Swapping side chains in an antibody Fv against a cupin protein

Our target is a cupin domain-containing protein from Actinomycetota.

Here is its sequence: MRAWHLHEIEMPHGTRSPVVLDSEDSRAVLIGLDPGQELGEHQVRERAWVIVVDGEIEVDSTEGSVAAPTGTLLEFDPTERRTVRSPNGARLLILFAPWPGPGHYPG

And here is the starting Fv, numbered sequentially along each chain: VH: QITLKESGPTLVKPTQTLTLTCTFSGFSLNEVFTIVSWIRQPPGKALEWLASISWDDEKYNNPSLKSRLTVTKDTSKNQVVLTMTNMDPVDTATYYCARSYSDGGGGGYFSVWGQGTLVTVSS VL: DIQMTQSPSSLSTSVGDRVTITCRASQGIGDDLAWYQQKPGKAPKLLIYAADRLQSGVASRFSGSGSGTDFTFTISSLQPEDVATYFCQQYYDAPATFGQGTKLEIK

Folding the sequences together gives this model.
Amino acid sequence: MRAWHLHEIEMPHGTRSPVVLDSEDSRAVLIGLDPGQELGEHQVRERAWVIVVDGEIEVDSTEGSVAAPTGTLLEFDPTERRTVRSPNGARLLILFAPWPGPGHYPG
Amino acid sequence: QITLKESGPTLVKPTQTLTLTCTFSGFSLNEVFTIVSWIRQPPGKALEWLASISWDDEKYNNPSLKSRLTVTKDTSKNQVVLTMTNMDPVDTATYYCARSYSDGGGGGYFSVWGQGTLVTVSS
Amino acid sequence: DIQMTQSPSSLSTSVGDRVTITCRASQGIGDDLAWYQQKPGKAPKLLIYAADRLQSGVASRFSGSGSGTDFTFTISSLQPEDVATYFCQQYYDAPATFGQGTKLEIK
């Protein structure tokens, strides 16, 4: 059993540079965003979940737009395009499963 | 502003190994979903994707060339290096590096390109 | 590998004319399709992504449409600076593959 205290993990490479927590059958990463930063429009072949650990985000996707305060869990379908904005800063846990998903070609 | 620039030899002999360096600025390859790719274009021909390396050190090689290609990164220098073994005159092309965000099957579309470097393979 | 077939291979037309270029994929690729412009001696420039989305800073006379296997790129009113070669690219599956290009000239 491994445990992480998500609020307390150091971000040694700064914001938008993830800390990889797990990468076996699934992938779990922790990302910090400063106020005004964003994750630009992207998609992945995996089903993805985003948990707002601290702060808040605004998310645009093909399914619509949502504001997500601390404690929100967002789920994205495979290939759903999304943009994540952080007006006031945020700390996010991102989970992908399965890893790798169908059609993804990891090295 | 995001920029990429290719550097390396412009003339190699058949059978030699080509090493090209992509130096970029305005982003880091530590940033999530960021991908740097190598693409080539023989004179007058279509673009051919060669290899990609991602923010999490995953590497992707074109299957038609996979045994000849090695891609590595040095994130502290903002560099990606392509090594291609056993060069042949048919490998004469302009070589580009380009940046993308993860999209589609893990490679995405190429939003910013380097200026390219022509590599000629001849005796 | 997914083959991308462009048509026509070359086109000569007049300033102000509507230009249409097509791209066909050998299998369904959803909307994972980009269009590039390449001028002689220059790197490709991204114009359209996701089949129909205009890249930031690109003139509104450029547009794209289609999904699945059949895609269309349009210049609504040809300008002198549009003399170039145009390529489609699929990013649905690895390896990423490109059309052979359409060379556009002005009469």
């Amino acid at each position: 059993m491994r445990a992480w205290h998500l609020h307390e993990i150091e971000m040694p490479h700064g914001t938008r540079s993830p800390v990889v927590l797990d990468s076996e059958d699934s992938r779990a990463v922790l990302i910090g965003l400063d106020p005004g930063q964003e994750l630009g429009e992207h998609q992945v072949r995996e089903r993805a979940w985003v948990i707002v650990v601290d702060g808040e985000i605004e998310v645009d996707s093909t399914e619509g737009s949502v504001a997500a305060p601390t404690g929100t869990l967002l789920e994205f379908d495979p290939t759903e395009r999304r943009t994540v904005r952080s007006p006031n800063g945020a700390r996010l846990l991102i989970l992908f499963a399965p890893w790798p998903g169908p059609g993804h070609y990891p090295g | 502003q995001i920029t990429l620039k290719e550097s390396g030899p412009t003339l190699v002999k058949p059978t030699q190994t080509l090493t090209l360096t992509c130096t970029f600025s305005g982003f880091s390859l530590n940033e999530v979903f960021t991908i740097v790719s190598w693409i080539r274009q023989p004179p007058g021909k279509a673009l051919e994707w060669l290899a990609s390396i991602s923010w999490d050190d995953e590497k992707y090689n074109n299957p038609s060339l996979k045994s000849r290609l090695t891609v590595t990164k040095d994130t502290s220098k903002n560099q990606v290096v392509l090594t291609m073994t056993n060069m042949d005159p048919v490998d004469t092309a302009t070589y580009y590096c380009a940046r993308s965000y993860s999209d589609g099957g893990g490679g995405g579309y190429f939003s910013v390109w380097g200026q390219g470097t022509l590599v000629t393979v001849s005796s | 590998d997914i083959q991308m077939t462009q048509s026509p291979s070359s086109l000569s037309t007049s300033v102000g004319d509507r230009v249409t270029i097509t791209c066909r994929a050998s299998q369904g690729i959803g909307d994972d399709l980009a269009w590039y412009q390449q001028k002689p001696g220059k790197a490709p420039k991204l114009l359209i992504y996701a089949a129909d989305r205009l890249q930031s800073g690109v003139a509104s006379r450029f547009s794209g449409s289609g999904s699945g296997t059949d895609f269309t790129f349009t210049i609504s009113s040809l300008q002198p600076e549009d003399v170039a070669t145009y390529f489609c690219q699929q990013y649905y599956d690895a390896p990423a593959t490109f059309g052979q290009g359409t060379k556009l000239e002005i009469k």

The structures and binding effects we discuss may be plausible, but all are computed, not measured.

We begin with VL Arg53 to Tyr. The arginine forms a salt bridge with target Glu41. Predicted affinity falls sharply, and the starting design remains the current lead. The variant has no reliable pose to inspect, but a neutral ring cannot replace a positive charge, so losing the bridge is a likely cause.

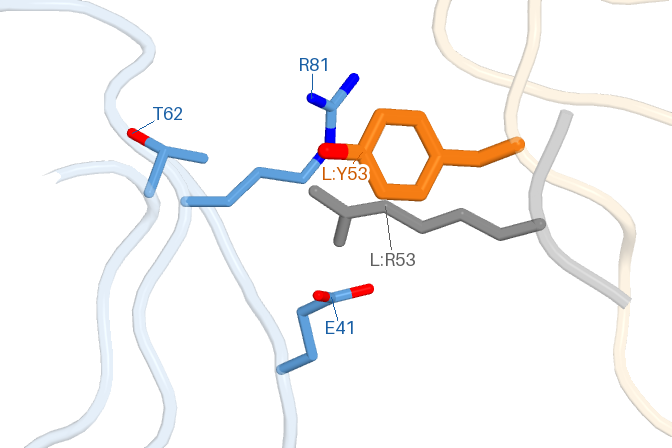
VL Arg53 to Tyr, with the old side chain gray, the new one orange, and target Glu41, Thr62 and Arg81 blue. These views use one predicted model apiece and draw its polar contacts as dashes; the description keeps to bonds found in a majority of the models.

Next comes VH Ser28 to Asp, in the first heavy-chain loop, where serine makes no lasting contact. Computed binding goes up, and we keep the swap. The aspartate lies against target Arg16, whose positive charge probably suits an acidic neighbour. Nearby, VH Val32 shifts its backbone hydrogen bond from target Arg16 to Thr15, and VH Trp55 gains contact with target Val20.

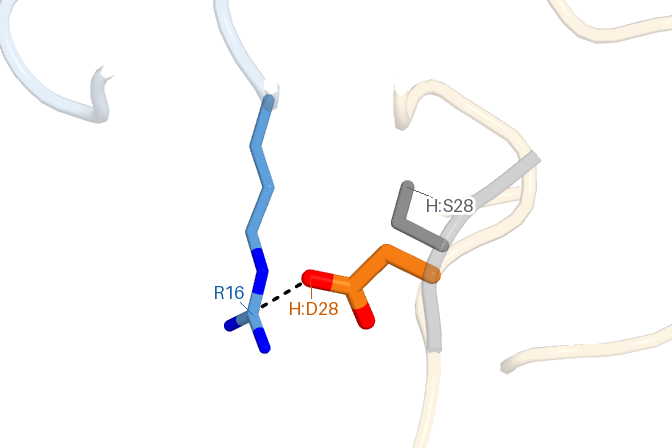
VH Ser28 to Asp, beside target Arg16.

Now take VH Trp55 to Met, in the second heavy-chain loop. The tryptophan covers target Pro18, Val20 and Val29. This is a large predicted loss, and tryptophan stays. No convincing pose emerges, but presumably a thin, flexible chain cannot cover this hydrophobic patch as a broad ring does.

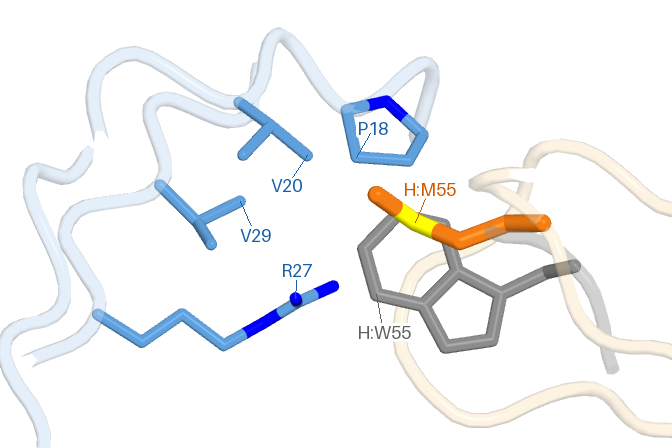
VH Trp55 to Met, with target Pro18, Val20 and Val29.

In the third heavy-chain loop, we try VH Tyr101 to Trp. The tyrosine rests on target Gly40. The modelled interaction gets weaker, so the current lead stands. Tryptophan only grazes target Arg16, while VL Tyr92 and Asp93 lose contacts with target Arg45. The bigger ring may fit poorly enough to disturb the light chain's grip.

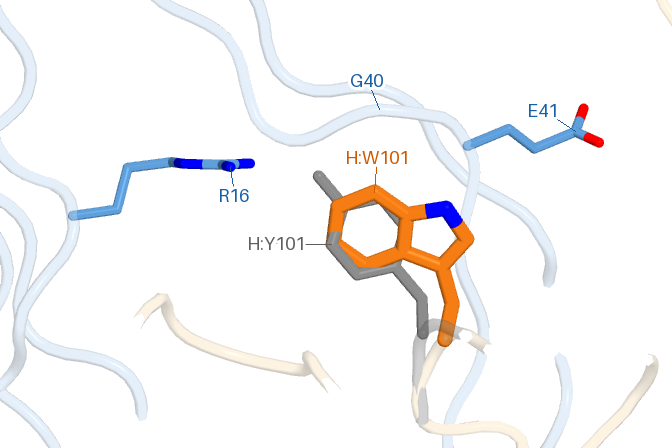
VH Tyr101 to Trp, with target Arg16, Gly40 and Glu41.

Our next step is VH Val32 to Thr. Besides its backbone bond to target Thr15, valine touches target Pro18 and Ile31. Computed binding goes down, and we keep valine. Threonine adds a hydrogen bond to the target's Thr15 backbone and trades Pro18 for Leu39. That bond may not repay the cost of placing a hydroxyl among hydrophobic side chains.

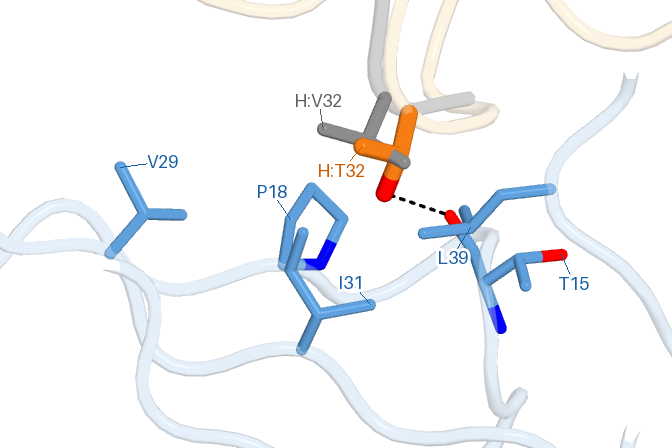
VH Val32 to Thr, among target Thr15, Pro18, Ile31 and Leu39.

What about VH Val32 to His, starting from those same valine contacts? Predicted affinity falls steeply, and the swap is dropped. The pose is too uncertain to read, though histidine is both larger and more polar than valine. Together, the two swaps suggest a preference for something compact and nonpolar.

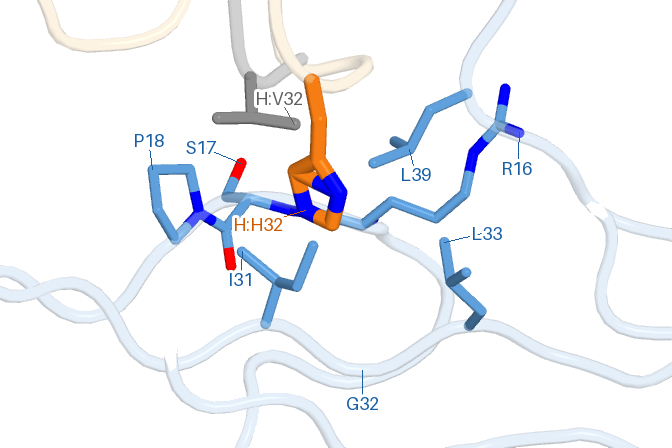
VH Val32 to His, near target Pro18, Ile31 and Leu39.

We turn to VH Asp103 to Glu. The aspartate hydrogen-bonds to target Gln43 and pairs with target Arg81. The result is a predicted gain, and Glu103 joins Asp28 in the current lead. In the new pose, glutamate forms a salt bridge with target Arg27 and lies against Val44 and Trp99, while VH Phe33 picks up target Leu39. One extra methylene apparently brings different partners within reach.

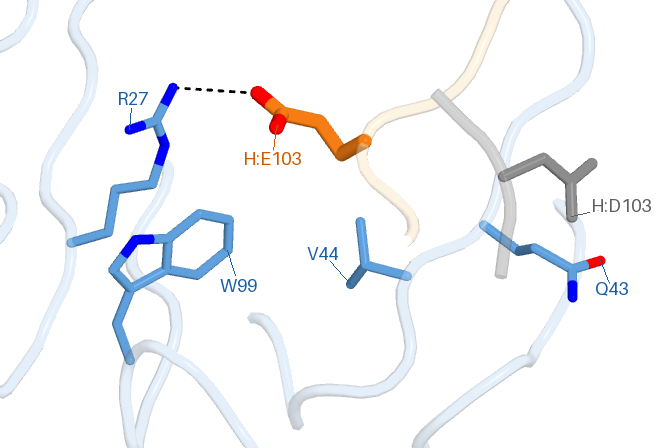
VH Asp103 to Glu, the old binder overlaid on the new pose, with target Arg27, Gln43, Val44 and Trp99.

From there we try VH Glu103 to Phe, replacing the side chain that meets target Arg27, Val44 and Trp99. This is expected to hurt, so glutamate stays. Phenylalanine leans on target Gln43 instead, which suggests that the rigid, nonpolar ring cannot settle where glutamate does.

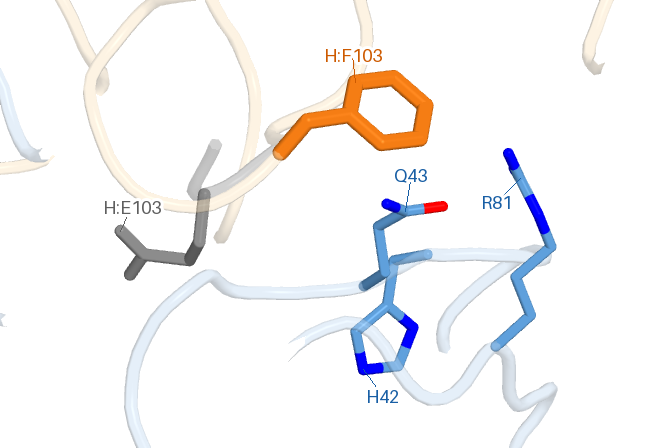
VH Glu103 to Phe, the old binder overlaid on the new pose, with target His42, Gln43 and Arg81.

Next is VH Tyr101 to Arg. In the current lead, tyrosine lies along target Leu39 through His42 and hydrogen-bonds to the Gly40 backbone. The modelled interaction gets much weaker, and we keep tyrosine. Arginine finds no stable partner, despite nearby target Glu41, and VH Glu103 loses its bridge to target Arg27. Shape seems to matter more here than opposite charge.

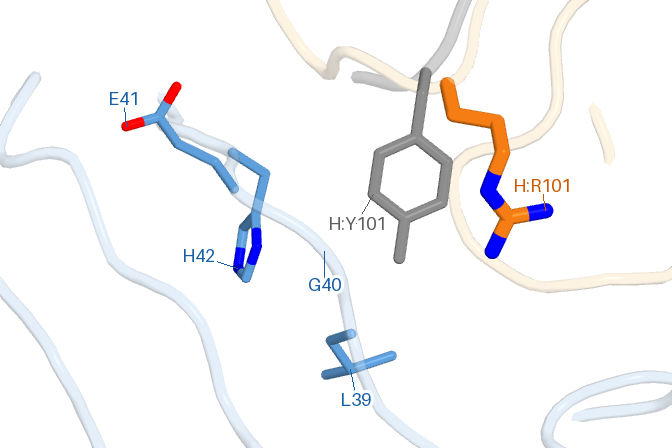
VH Tyr101 to Arg, alongside target Leu39, Gly40, Glu41 and His42.

Consider VH Glu31 to Ile. The glutamate hydrogen-bonds to target Thr15 and touches both it and Arg16. Computed binding goes down a long way, so the current lead is unchanged. Isoleucine keeps only the Arg16 contact, and VH Asp28, Phe33 and Glu103 each lose an interaction. The polar, acidic side chain may help position more than its own loop.

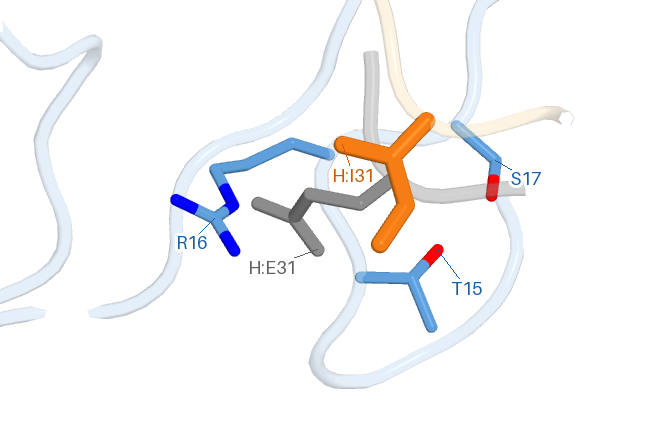
VH Glu31 to Ile, with target Thr15, Arg16 and Ser17.

Then comes VH Gly105 to Gln, where glycine just brushes target His104. Predicted affinity is essentially unchanged, and glycine stays. Glutamine makes fuller contact with that histidine, but an added contact need not bring a net benefit.

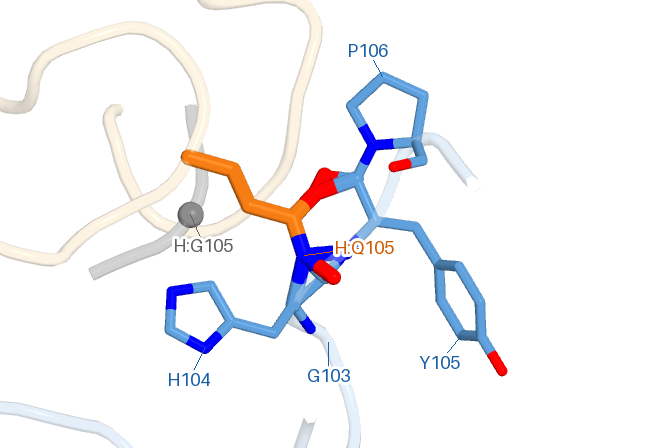
VH Gly105 to Gln, near target His104 and Tyr105.

The following step is VH Ser102 to Gly. Serine makes only glancing contact with target Gln43. The modelled interaction gets stronger, and we carry glycine forward. It merely skims target His42 and Gln43, but elsewhere VH Trp49 meets target Pro106 and VH Glu58 hydrogen-bonds to target Tyr105, although VL Tyr92 loses its packing against target Arg45. Glycine's backbone freedom may let the Fv seat itself better.

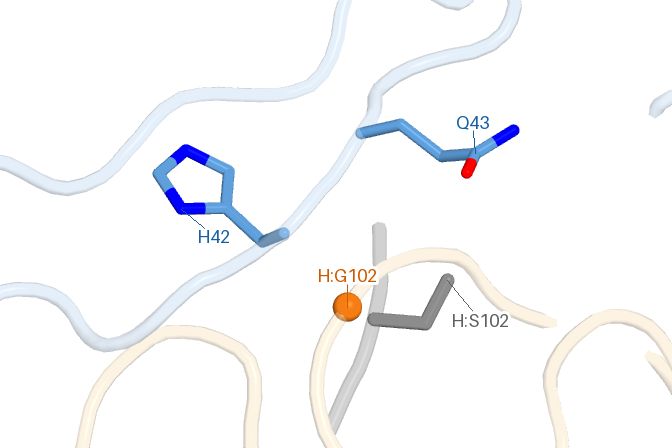
VH Ser102 to Gly, beside target His42 and Gln43.

Next door, we try VH Tyr101 to Lys. Tyrosine now touches target Leu39, Gly40 and His42, still bonding to the Gly40 backbone. We get a predicted loss and discard the swap. Lysine scarcely reaches target Glu41 and His42. VH Phe33 gains contacts with target Ile31 and Phe96, apparently too little to make up for the missing ring.

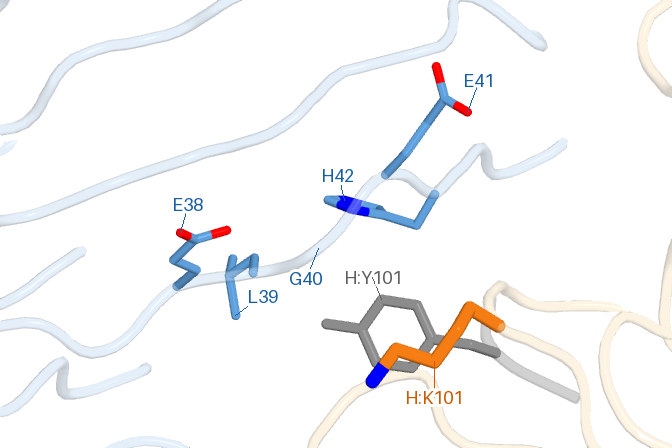
VH Tyr101 to Lys, with target Glu38 through His42.

Now for VH Glu103 to Asn. In the current lead, glutamate rests on target Val44, without its earlier salt bridge. Computed binding holds about level, so glutamate remains. Asparagine makes a backbone hydrogen bond with target Gln43 and touches Val44, Trp99 and His104. A negative charge therefore looks dispensable in this setting.

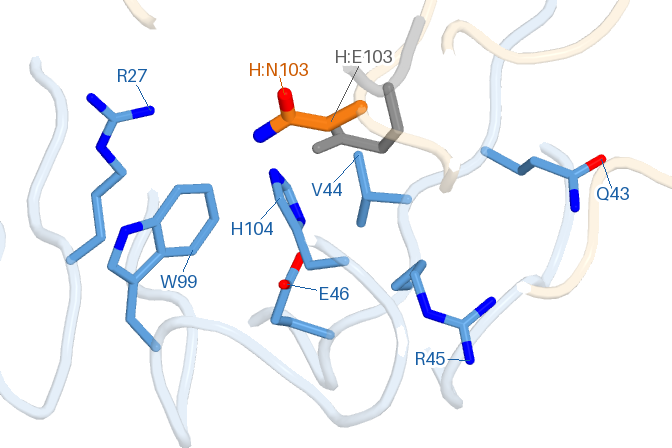
VH Glu103 to Asn, among target Gln43, Val44, Trp99 and His104.

Back in the first heavy-chain loop is VH Asn30 to Trp. Asparagine lightly touches target Thr15, Arg16 and Pro18. Predicted affinity falls, and asparagine stays. Tryptophan reaches target His13 and Ser17, and VH Glu31 and Val32 gain bonds to target Arg16. However, VH Asp28 loses that arginine and VH Glu31 loses target Thr15, so the bulk may force a less favorable loop arrangement.

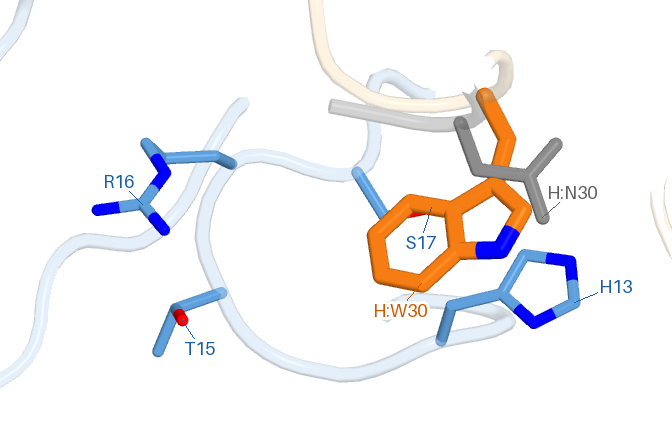
VH Asn30 to Trp, with target His13, Thr15, Arg16 and Ser17.

We revisit VH Tyr101 to Trp, now with Gly102 and Glu103 beside it. Tyrosine still lies against target Leu39, Gly40 and His42. The predicted loss is large, and tyrosine is retained. Tryptophan holds no lasting contact, while VL Tyr49 loses its packing with target Glu41 and VL Asp93 its bridge to target Arg45. Again, the larger ring seems to unsettle the light chain.

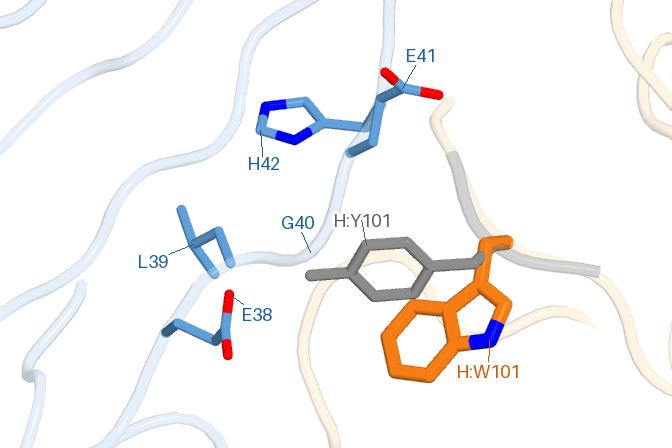
VH Tyr101 to Trp, alongside target Glu38 through His42.

The best design overall carries VH Ser28 to Asp, Asp103 to Glu and Ser102 to Gly, and its predicted binding is far stronger than at the start.

Here is its sequence: VH: QITLKESGPTLVKPTQTLTLTCTFSGFDLNEVFTIVSWIRQPPGKALEWLASISWDDEKYNNPSLKSRLTVTKDTSKNQVVLTMTNMDPVDTATYYCARSYGEGGGGGYFSVWGQGTLVTVSS VL: DIQMTQSPSSLSTSVGDRVTITCRASQGIGDDLAWYQQKPGKAPKLLIYAADRLQSGVASRFSGSGSGTDFTFTISSLQPEDVATYFCQQYYDAPATFGQGTKLEIK

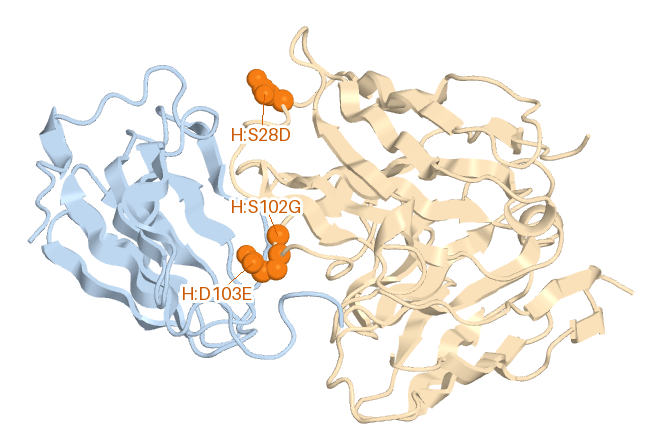
The final complex, with the target pale blue, the binder pale orange and the changed side chains as orange spheres.

So what does this target want? Around its Thr15 and Arg16, the predictions favor acidic residues at VH 28 and 31. On its hydrophobic patch around Pro18, they favor a compact valine at VH 32 and a broad tryptophan at VH 55. Along target Leu39 to His42, they favor tyrosine at VH 101 and a positive partner for target Glu41 at VL 53. Glycine suits VH 102, and glutamate suits VH 103, where asparagine does about as well. The model also pairs VH Asp56 and VL Asp31, Asp32 and Asp93 with target arginines, though no swap tests them.

The predictions argue against polar replacements at VH 32, bulky rings at VH 30 or 103, and tryptophan or a positive charge at VH 101. Overall, they favor keeping the aromatic and charged anchors and making modest changes beside them.